Target, secretion system C-terminal sorting domain-containing protein (Bacteroidota/Chlorobiota group): MYQNFTNSIITTTMICFTLSERRVVALECFDVLGREVATLVDGELNPGEHSIVFDATGLPSGVYFVRFTAGKFYNTTTVLFMNK

Starting minibinder: GDKIKIRFYTITRVKNSDTLKGAEVLPRDEKVNEDIVYLYFDKRKKKFEILKMKYVKKDDQKYIAVKVKDLDDDDKDLVFLIKLIDETELEEN

The two are predicted to dock like this:
């Protein structure tokens, strides 16, 4: 019998990015009301590859927005956390 | 011009490996591959041993399915599914 993913927990996301030069980076998580619930990165990072694990244990299940900012570069990604 | 490449992954713990029965096995993908598995566990600073890893497609989604032995918890093998949920390339010109 094939089982589906309903018996799973999605509490972690990993964000991977590459910088070609030293930059100030902000990586922030917001709830649907626009409130910041976590700051994952806020500061200068050297050139190279970076990876950040965001463990959302303790946050209510639901939709969140993760915003990457580096100068004029920005990206917002929607993440669903199923926390139980 | 300068570019920033960003990838987002979700890591899902599942209760057993049988959840992937019938899934289509895929060849290694450049964006969803074993490097991400090693990065994840390295960042968690957990001692582990990879028992089994495969690239699969289920419900039109690509995953890395990985079974690991948690070397700090002697009674339990863990199964994770890792999926790329967003990829963005940002340009400055």
């Amino acid at each position: 019998m094939y089982q589906n993913f309903t018996n799973s927990i999605i509490t972690t996301t990993m964000i991977c990015f590459t910088l070609s030069e030293r930059r100030v980076v902000a990586l922030e998580c917001f709830d649907v009301l626009g409130r910041e619930v976590a700051t994952l990165v806020d500061g200068e990072l050297n050139p190279g590859e970076h990876s950040i694990v965001f463990d959302a244990t303790g946050l209510p299940s639901g939709v969140y927005f993760v915003r990457f900012t580096a100068g004029k570069f920005y990206n917002t990604t929607t993440v669903l956390f199923m926390n139980k | 011009g300068d570019k920033i490449k960003i990838r987002f992954y979700t890591i899902t713990r599942v209760k057993n490996s049988d959840t992937l029965k019938g899934a289509e096995v895929l060849p290694r993908d450049e964006k969803v591959n074993e490097d991400i598995v090693y990065l994840y566990f390295d960042k968690r600073k957990k001692k582990f041993e990879i028992l089994k890893m495969k690239y699969v497609k289920k419900d039109d989604q690509k995953y890395i399915a990985v079974k690991v032995k948690d070397l700090d918890d002697d009674d339990k093998d863990l199964v994770f599914l890792i999926k790329l949920i967003d990829e963005t390339e940002l340009e400055e010109n």

All structures and binding outcomes here are computed predictions, not measurements.

## Candidate 1

The predicted outcome of leucine in place of both Arg13 and Lys43 is a gain in binding over the starting design. On the binder's helix, Leu43 keeps the contacts with target Ser51 and Val53 and adds Met14, a largely nonpolar patch that plausibly suits leucine better than lysine. Binder position 13 retains its backbone hydrogen bond to target Ile9. Both mutations carry forward as the baseline.

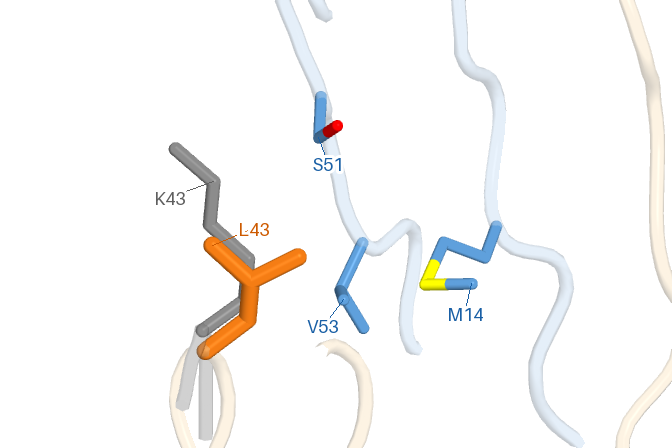
Leucine (orange) in place of Lys43 (gray), with target Met14, Ser51 and Val53 (blue). These views use one predicted model apiece and draw its polar contacts as dashes; the text goes by what most predictions agree on, which may be fewer bonds.

## Candidate 2

For asparagine in place of Phe8 and lysine in place of Leu43, the prediction is a large loss of affinity. Phe8, on the binder's first strand, normally rests against target Ile15, Val66 and Thr77. Both mutations probably sacrifice hydrophobic packing, but the modelled pose is too uncertain to assign new contacts.

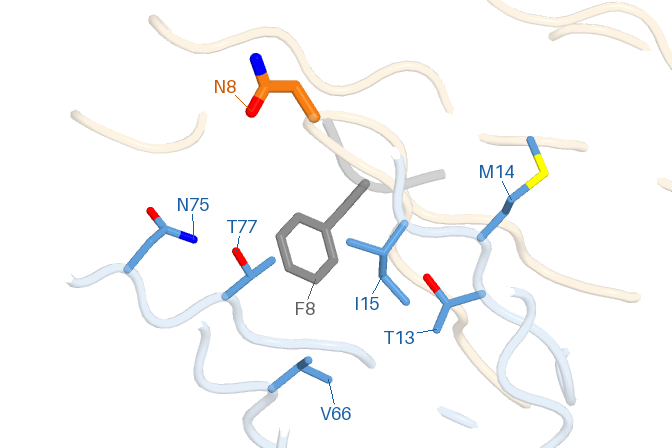
Asparagine in place of Phe8, overlaid on the baseline pose, with target Ile15, Val66 and Thr77.

## Candidate 3

With phenylalanine in place of Lys3 and tyrosine in place of Leu90, predicted binding falls far below the baseline. Leu90, on the binder's fourth strand, meets target Phe68, Phe73, Tyr74 and Asn75. Tyrosine keeps only Phe73, suggesting that its ring fits poorly. Binder position 3 makes little contact either way.

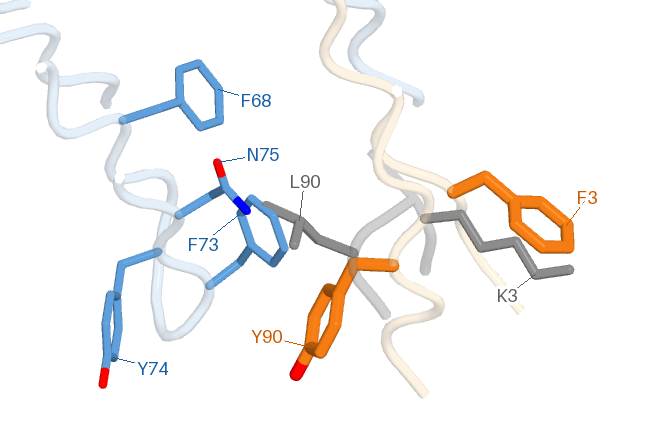
Tyrosine in place of Leu90 and phenylalanine in place of Lys3, with target Phe68 and Phe73.

## Candidate 4

Engineered into the baseline, threonine in place of Lys5, arginine in place of Leu13, and leucine in place of both Ile6 and Ile64 are predicted to tighten binding. Binder Leu6 trades target Ile15 for Asn75 while keeping Phe17 and Phe68, and binder Thr5 preserves the backbone bond to target Thr18. Binder Arg13 only grazes the target, and Leu64 makes no lasting contact. The contacts single out no cause, and all four mutations carry forward.

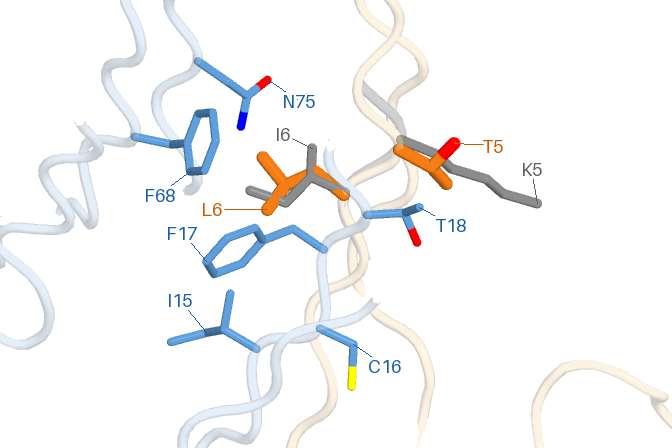
Leucine in place of Ile6 and threonine in place of Lys5, with target Phe17, Thr18 and Phe68.

## Candidate 5

The expected outcome of glutamate in place of Thr10 and phenylalanine in place of Tyr40 is no real change in binding. Glu10, on the binder's first strand, reaches target Thr11, while Phe40 on the helix keeps target Met14 and Val53 but loses Thr12. These effects may cancel, and neither mutation is kept.

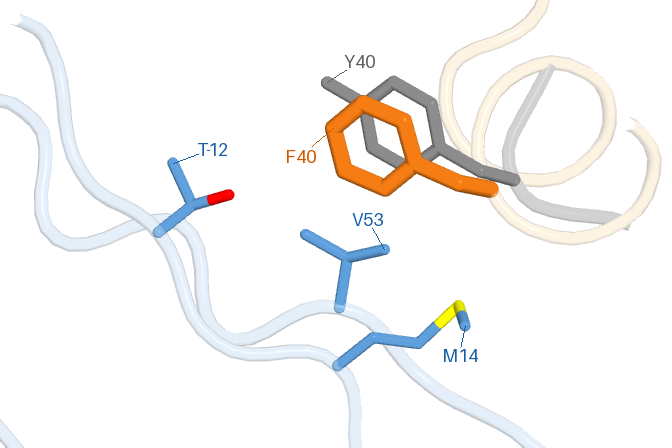
Phenylalanine in place of Tyr40, with target Thr12, Met14 and Val53.

## Candidate 6

For alanine in place of Ile36 and isoleucine in place of Leu43, the prediction is a loss of affinity. Binder Ala36 still touches target Met14, but Ile43 gives up target Met14 and Ser51, keeping only Val53. Branching nearer the backbone may prevent isoleucine from covering this patch.

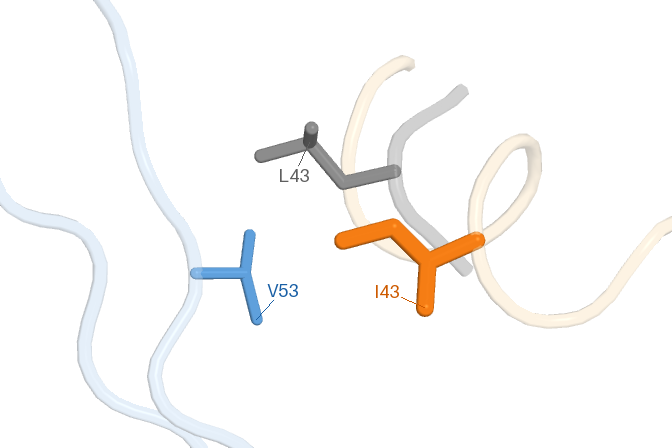
Isoleucine in place of Leu43, with the baseline overlaid on the new pose beside target Val53.

## Candidate 7

With glycine in place of both Ile4 and Tyr40, the candidate is predicted to underperform the baseline by a wide margin. Binder position 4 loses target Leu19, Phe68 and Phe73, position 40 barely reaches target Met14, and the pose shifts. Glycine removes the side chains and may also destabilize the strand and helix.

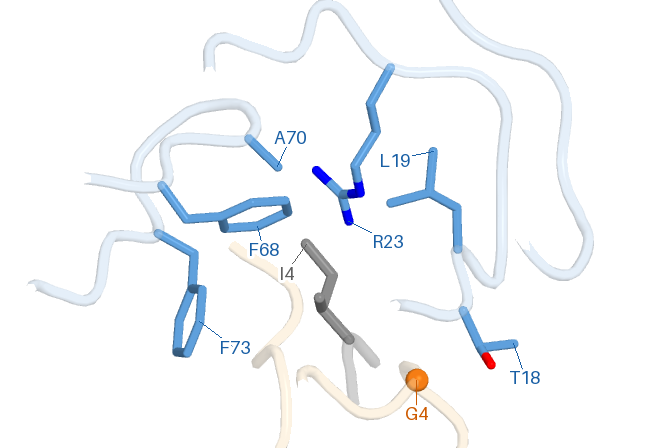
Glycine in place of Ile4, with target Leu19, Phe68 and Phe73.

## Candidate 8

Built into the baseline, glutamate in place of Thr10 and lysine in place of Asp42 strengthen modelled binding. Binder Glu10 lies against target Thr11, binder Thr12 gains a hydrogen bond to that residue, and binder Phe8 adds target Thr13 and Val79. Lys42, on the binder's helix, has no steady target contact. Because Glu10 brings no net gain in candidate 5, the accompanying mutation appears to matter. Both mutations join the baseline.

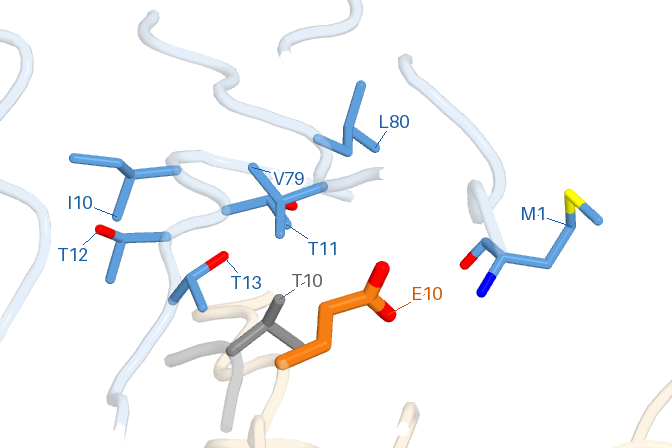
Glutamate in place of Thr10, with target Thr11, Thr13 and Val79.

## Candidate 9

The predicted outcome of lysine in place of both Glu10 and Leu43, leucine in place of Arg13 and glutamate in place of Lys15 is a large loss of binding. Binder positions 10 and 13 keep their contacts, but Lys43 loses target Met14, Ser51 and Ile52. In the binder's loop, Glu15 gives up packing against target Asn7 and Ile9. The result fits a nonpolar preference at position 43 without isolating it.

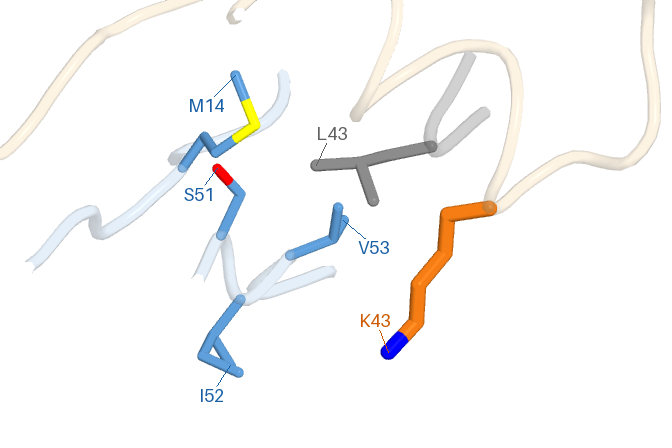
Lysine in place of Leu43, with target Met14, Ser51, Ile52 and Val53.

## Candidate 10

For valine in place of Arg13 and histidine in place of Tyr40, computed affinity drops. In this baseline, Arg13 both packs against target Ile10 and bonds to its backbone, and valine keeps only the bond. Binder His40 merely brushes target Met14 and Val53, perhaps because its ring is smaller and more polar.

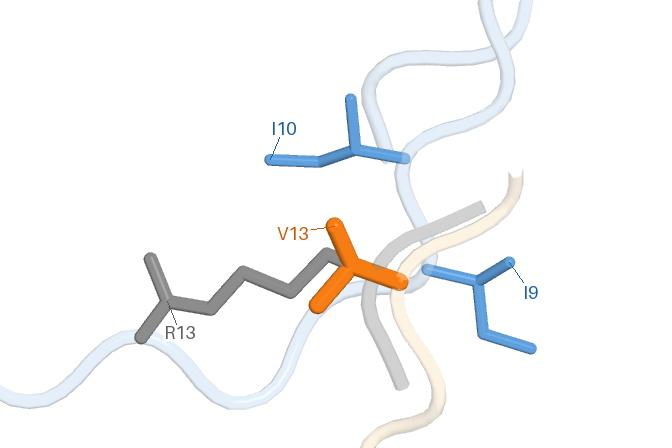
Valine in place of Arg13, with target Ile9 and Ile10.

## Candidate 11

With valine in place of Arg13 and glutamate in place of Ile36, predicted binding trails the baseline. Glu36 on the binder's helix reaches target Cys16, but binder Val13 and Lys3 lose their backbone bonds to target Ile10 and Ser20, respectively. Fraying at both ends of the strand pairing may outweigh the added contact.

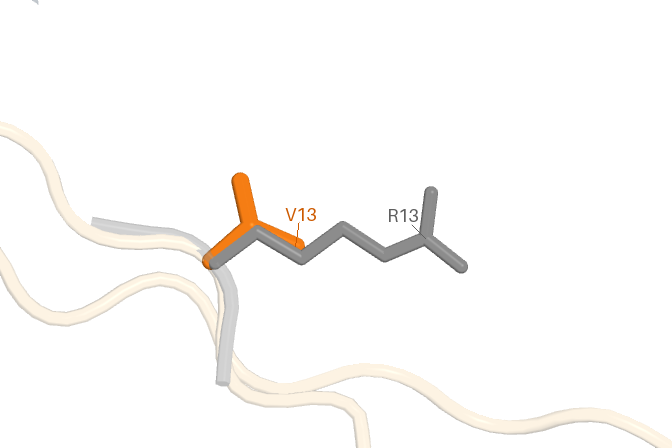
Valine in place of Arg13, with the baseline overlaid on the new pose and no target residue close enough to draw.

## Candidate 12

Introduced together, serine in place of Thr5, methionine in place of Leu6, histidine in place of Arg7 and phenylalanine in place of Tyr40 are expected to loosen binding. The mutated positions keep their contacts, and Met6 and Phe40 add target Phe17 and Thr12, respectively. The cost may lie elsewhere, as binder Phe8 loses target Thr13 and Val79, and binder Lys15 loses target Asn7.

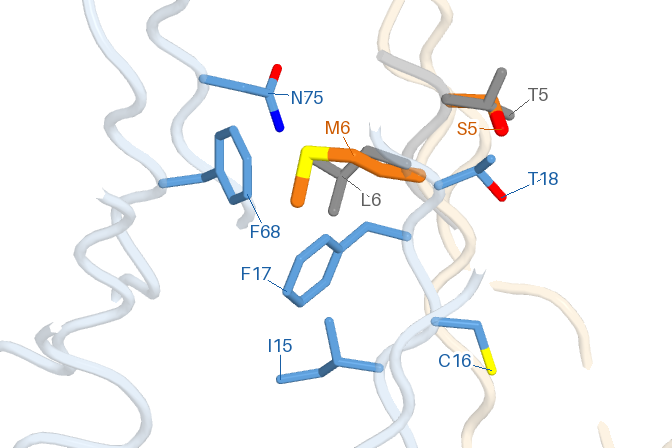
Methionine in place of Leu6 and serine in place of Thr5, with target Phe17, Thr18 and Phe68.

## Candidate 13

The modelled outcome of valine in place of Arg7 and threonine in place of Tyr40 is a large loss of binding. Binder Val7 maintains the backbone bond to target Cys16, whereas Thr40 leaves target Val53 and scarcely meets Met14. Threonine is probably too short to substitute for a ring here, and it is also less suited to a helix.

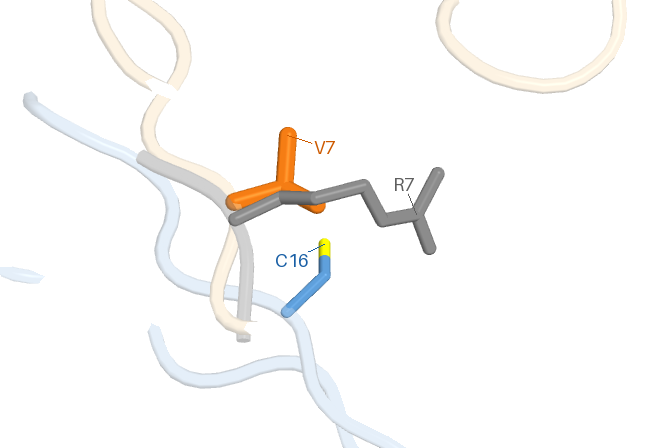
Valine in place of Arg7, with target Cys16.

## Candidate 14

For arginine in place of Lys3 and isoleucine in place of Glu92, predicted affinity is about unchanged. Binder Arg3 bonds to target Ser20 through its backbone, as lysine does. Binder Ile92 keeps target Phe73 but forfeits the salt bridge to target Arg23, suggesting that this charge pair is dispensable. The baseline stands.

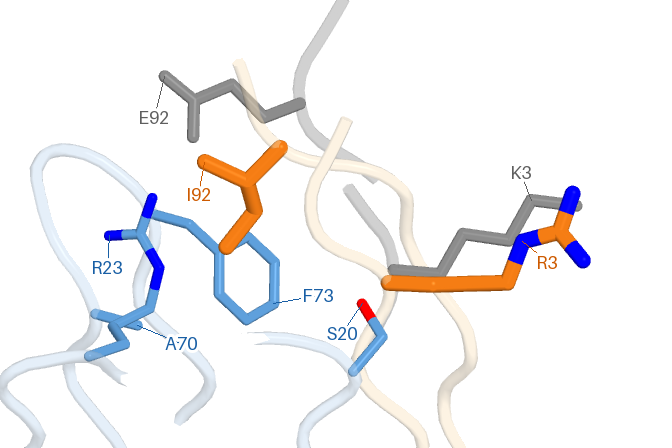
Arginine in place of Lys3 and isoleucine in place of Glu92, with target Ser20, Arg23 and Phe73.

## Candidate 15

With lysine in place of Leu6 and proline in place of Glu10, computed binding is far weaker than the baseline's. Binder Lys6 forms hydrogen bonds to target Asn75 and Thr77 but brings a charge beside Phe68. Binder Pro10 loses target Thr11, and nearby binder Thr12 and Arg13 lose their hydrogen bonds to the target. Proline, lacking a backbone amide hydrogen, may distort the strand.

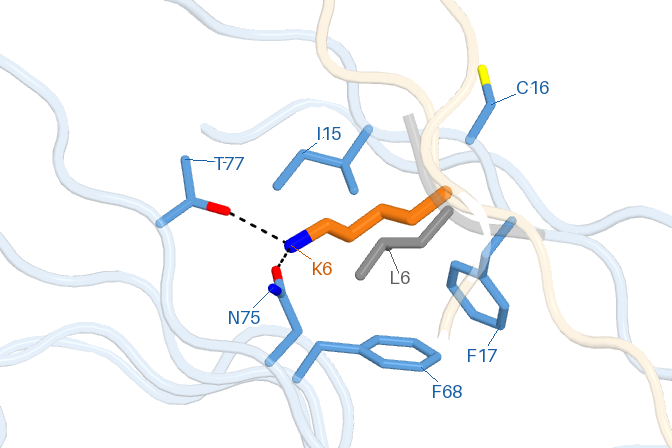
Lysine in place of Leu6, with target Phe68, Asn75 and Thr77.

## Candidate 16

Engineered into the baseline, phenylalanine in place of Leu39 and glutamate in place of Leu90 sharply weaken predicted binding. On the binder's helix, Phe39 loses target Ser51 and its neighbor Tyr40 loses target Val53. Binder Glu90 loses target Phe68. Crowding on the helix and a carboxylate beside aromatic rings could each contribute.

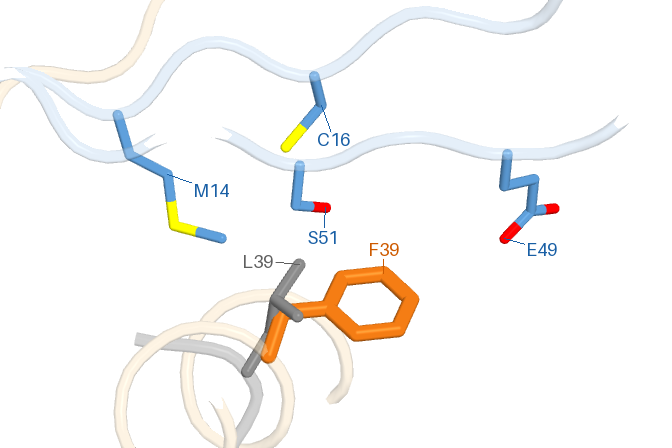
Phenylalanine in place of Leu39, with target Met14 and Ser51.

## Candidate 17

The expected outcome of valine in place of Phe8 and glutamine in place of Arg13 is little change in binding. Binder Val8 covers less surface but holds target Ile15 and Thr77, while Gln13 adds a backbone bond to target Ile9. A smaller hydrophobic residue thus seems tolerable at position 8. Neither mutation is retained.

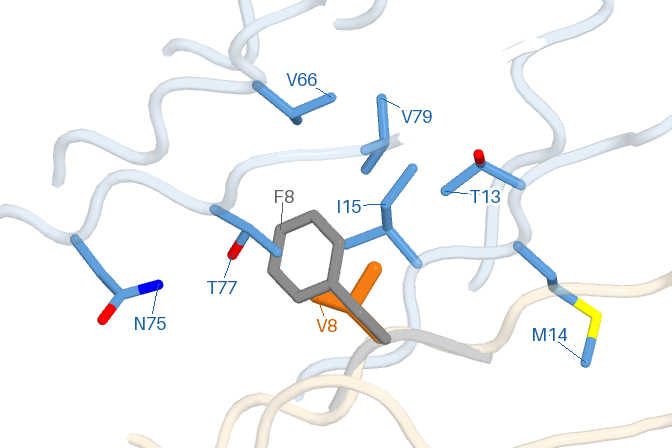
Valine in place of Phe8, with target Ile15, Val66 and Thr77.

## Candidate 18

For methionine in place of Phe8 and lysine in place of Ile11, the prediction is a large loss of affinity. In the baseline, Phe8 packs around target Ile15 and Ile11 pairs with the backbone of target Thr12. Both replacements are flexible and may support the strand less well, but no reliable pose emerges to explain the loss.

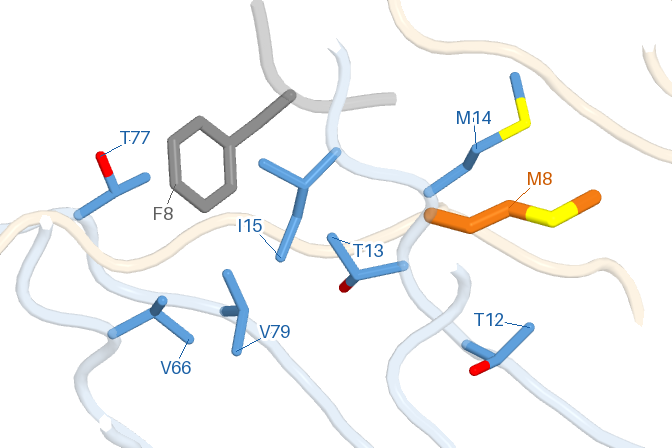
Methionine in place of Phe8, overlaid on the baseline pose, with target Ile15, Val66 and Val79.

## Candidate 19

With methionine in place of Leu6, valine in place of Phe8, aspartate in place of Asn16 and phenylalanine in place of Tyr40, predicted binding roughly matches the baseline. Binder Met6 adds target Ile15 and Phe17, and binder Asp16 gains a hydrogen bond to target Asn7, possibly offsetting the smaller Val8. Binder Phe40 keeps target Met14 and Val53. The baseline is unchanged.

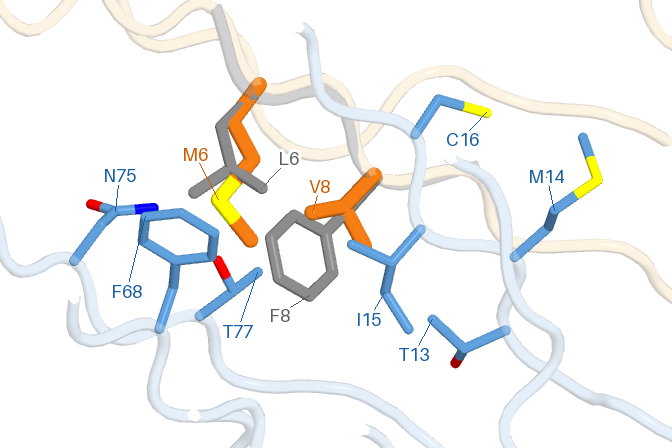
Valine in place of Phe8 and methionine in place of Leu6, with target Ile15, Phe68 and Thr77.

## What the predictions favor

Candidate 8 is the best design, with far stronger predicted binding than the start. Its new residues are Thr5, Leu6, Glu10, Lys42, Leu43 and Leu64.

Final sequence: GDKITLRFYEITRVKNSDTLKGAEVLPRDEKVNEDIVYLYFKLRKKKFEILKMKYVKKDDQKYLAVKVKDLDDDDKDLVFLIKLIDETELEEN

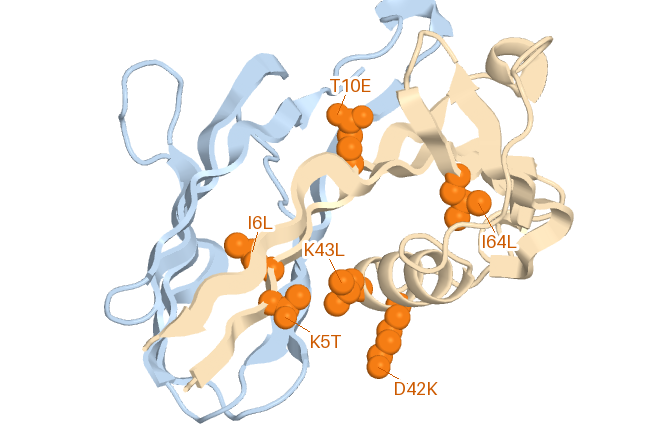
The final complex, with the target pale blue, the binder pale orange and side chains that differ from the start as orange spheres.

The predictions favor a binder strand, positions 3 to 13, whose backbone pairs with the target from Ser20 to Ile10. Hydrophobic side chains at binder positions 4, 6 and 90 cover the region around target Phe68. Binder Phe8 covers target Ile15, Val66 and Val79, with valine tolerated in the combinations tried. Binder Glu10 and Arg13 pack against target Thr11 and Ile10, respectively.

On the binder's helix, the preference is for leucine at 39 and 43 and tyrosine or possibly phenylalanine at 40, together covering target Met14, Ser51 and Val53.

Because the mutations come in groups, individual penalties remain inferences. The predictions argue against charge at binder positions 6, 43 and 90, extra bulk at 39 and 90, small residues or histidine at 40, asparagine at 8, valine at 13, and glycine or proline within the pairing strand.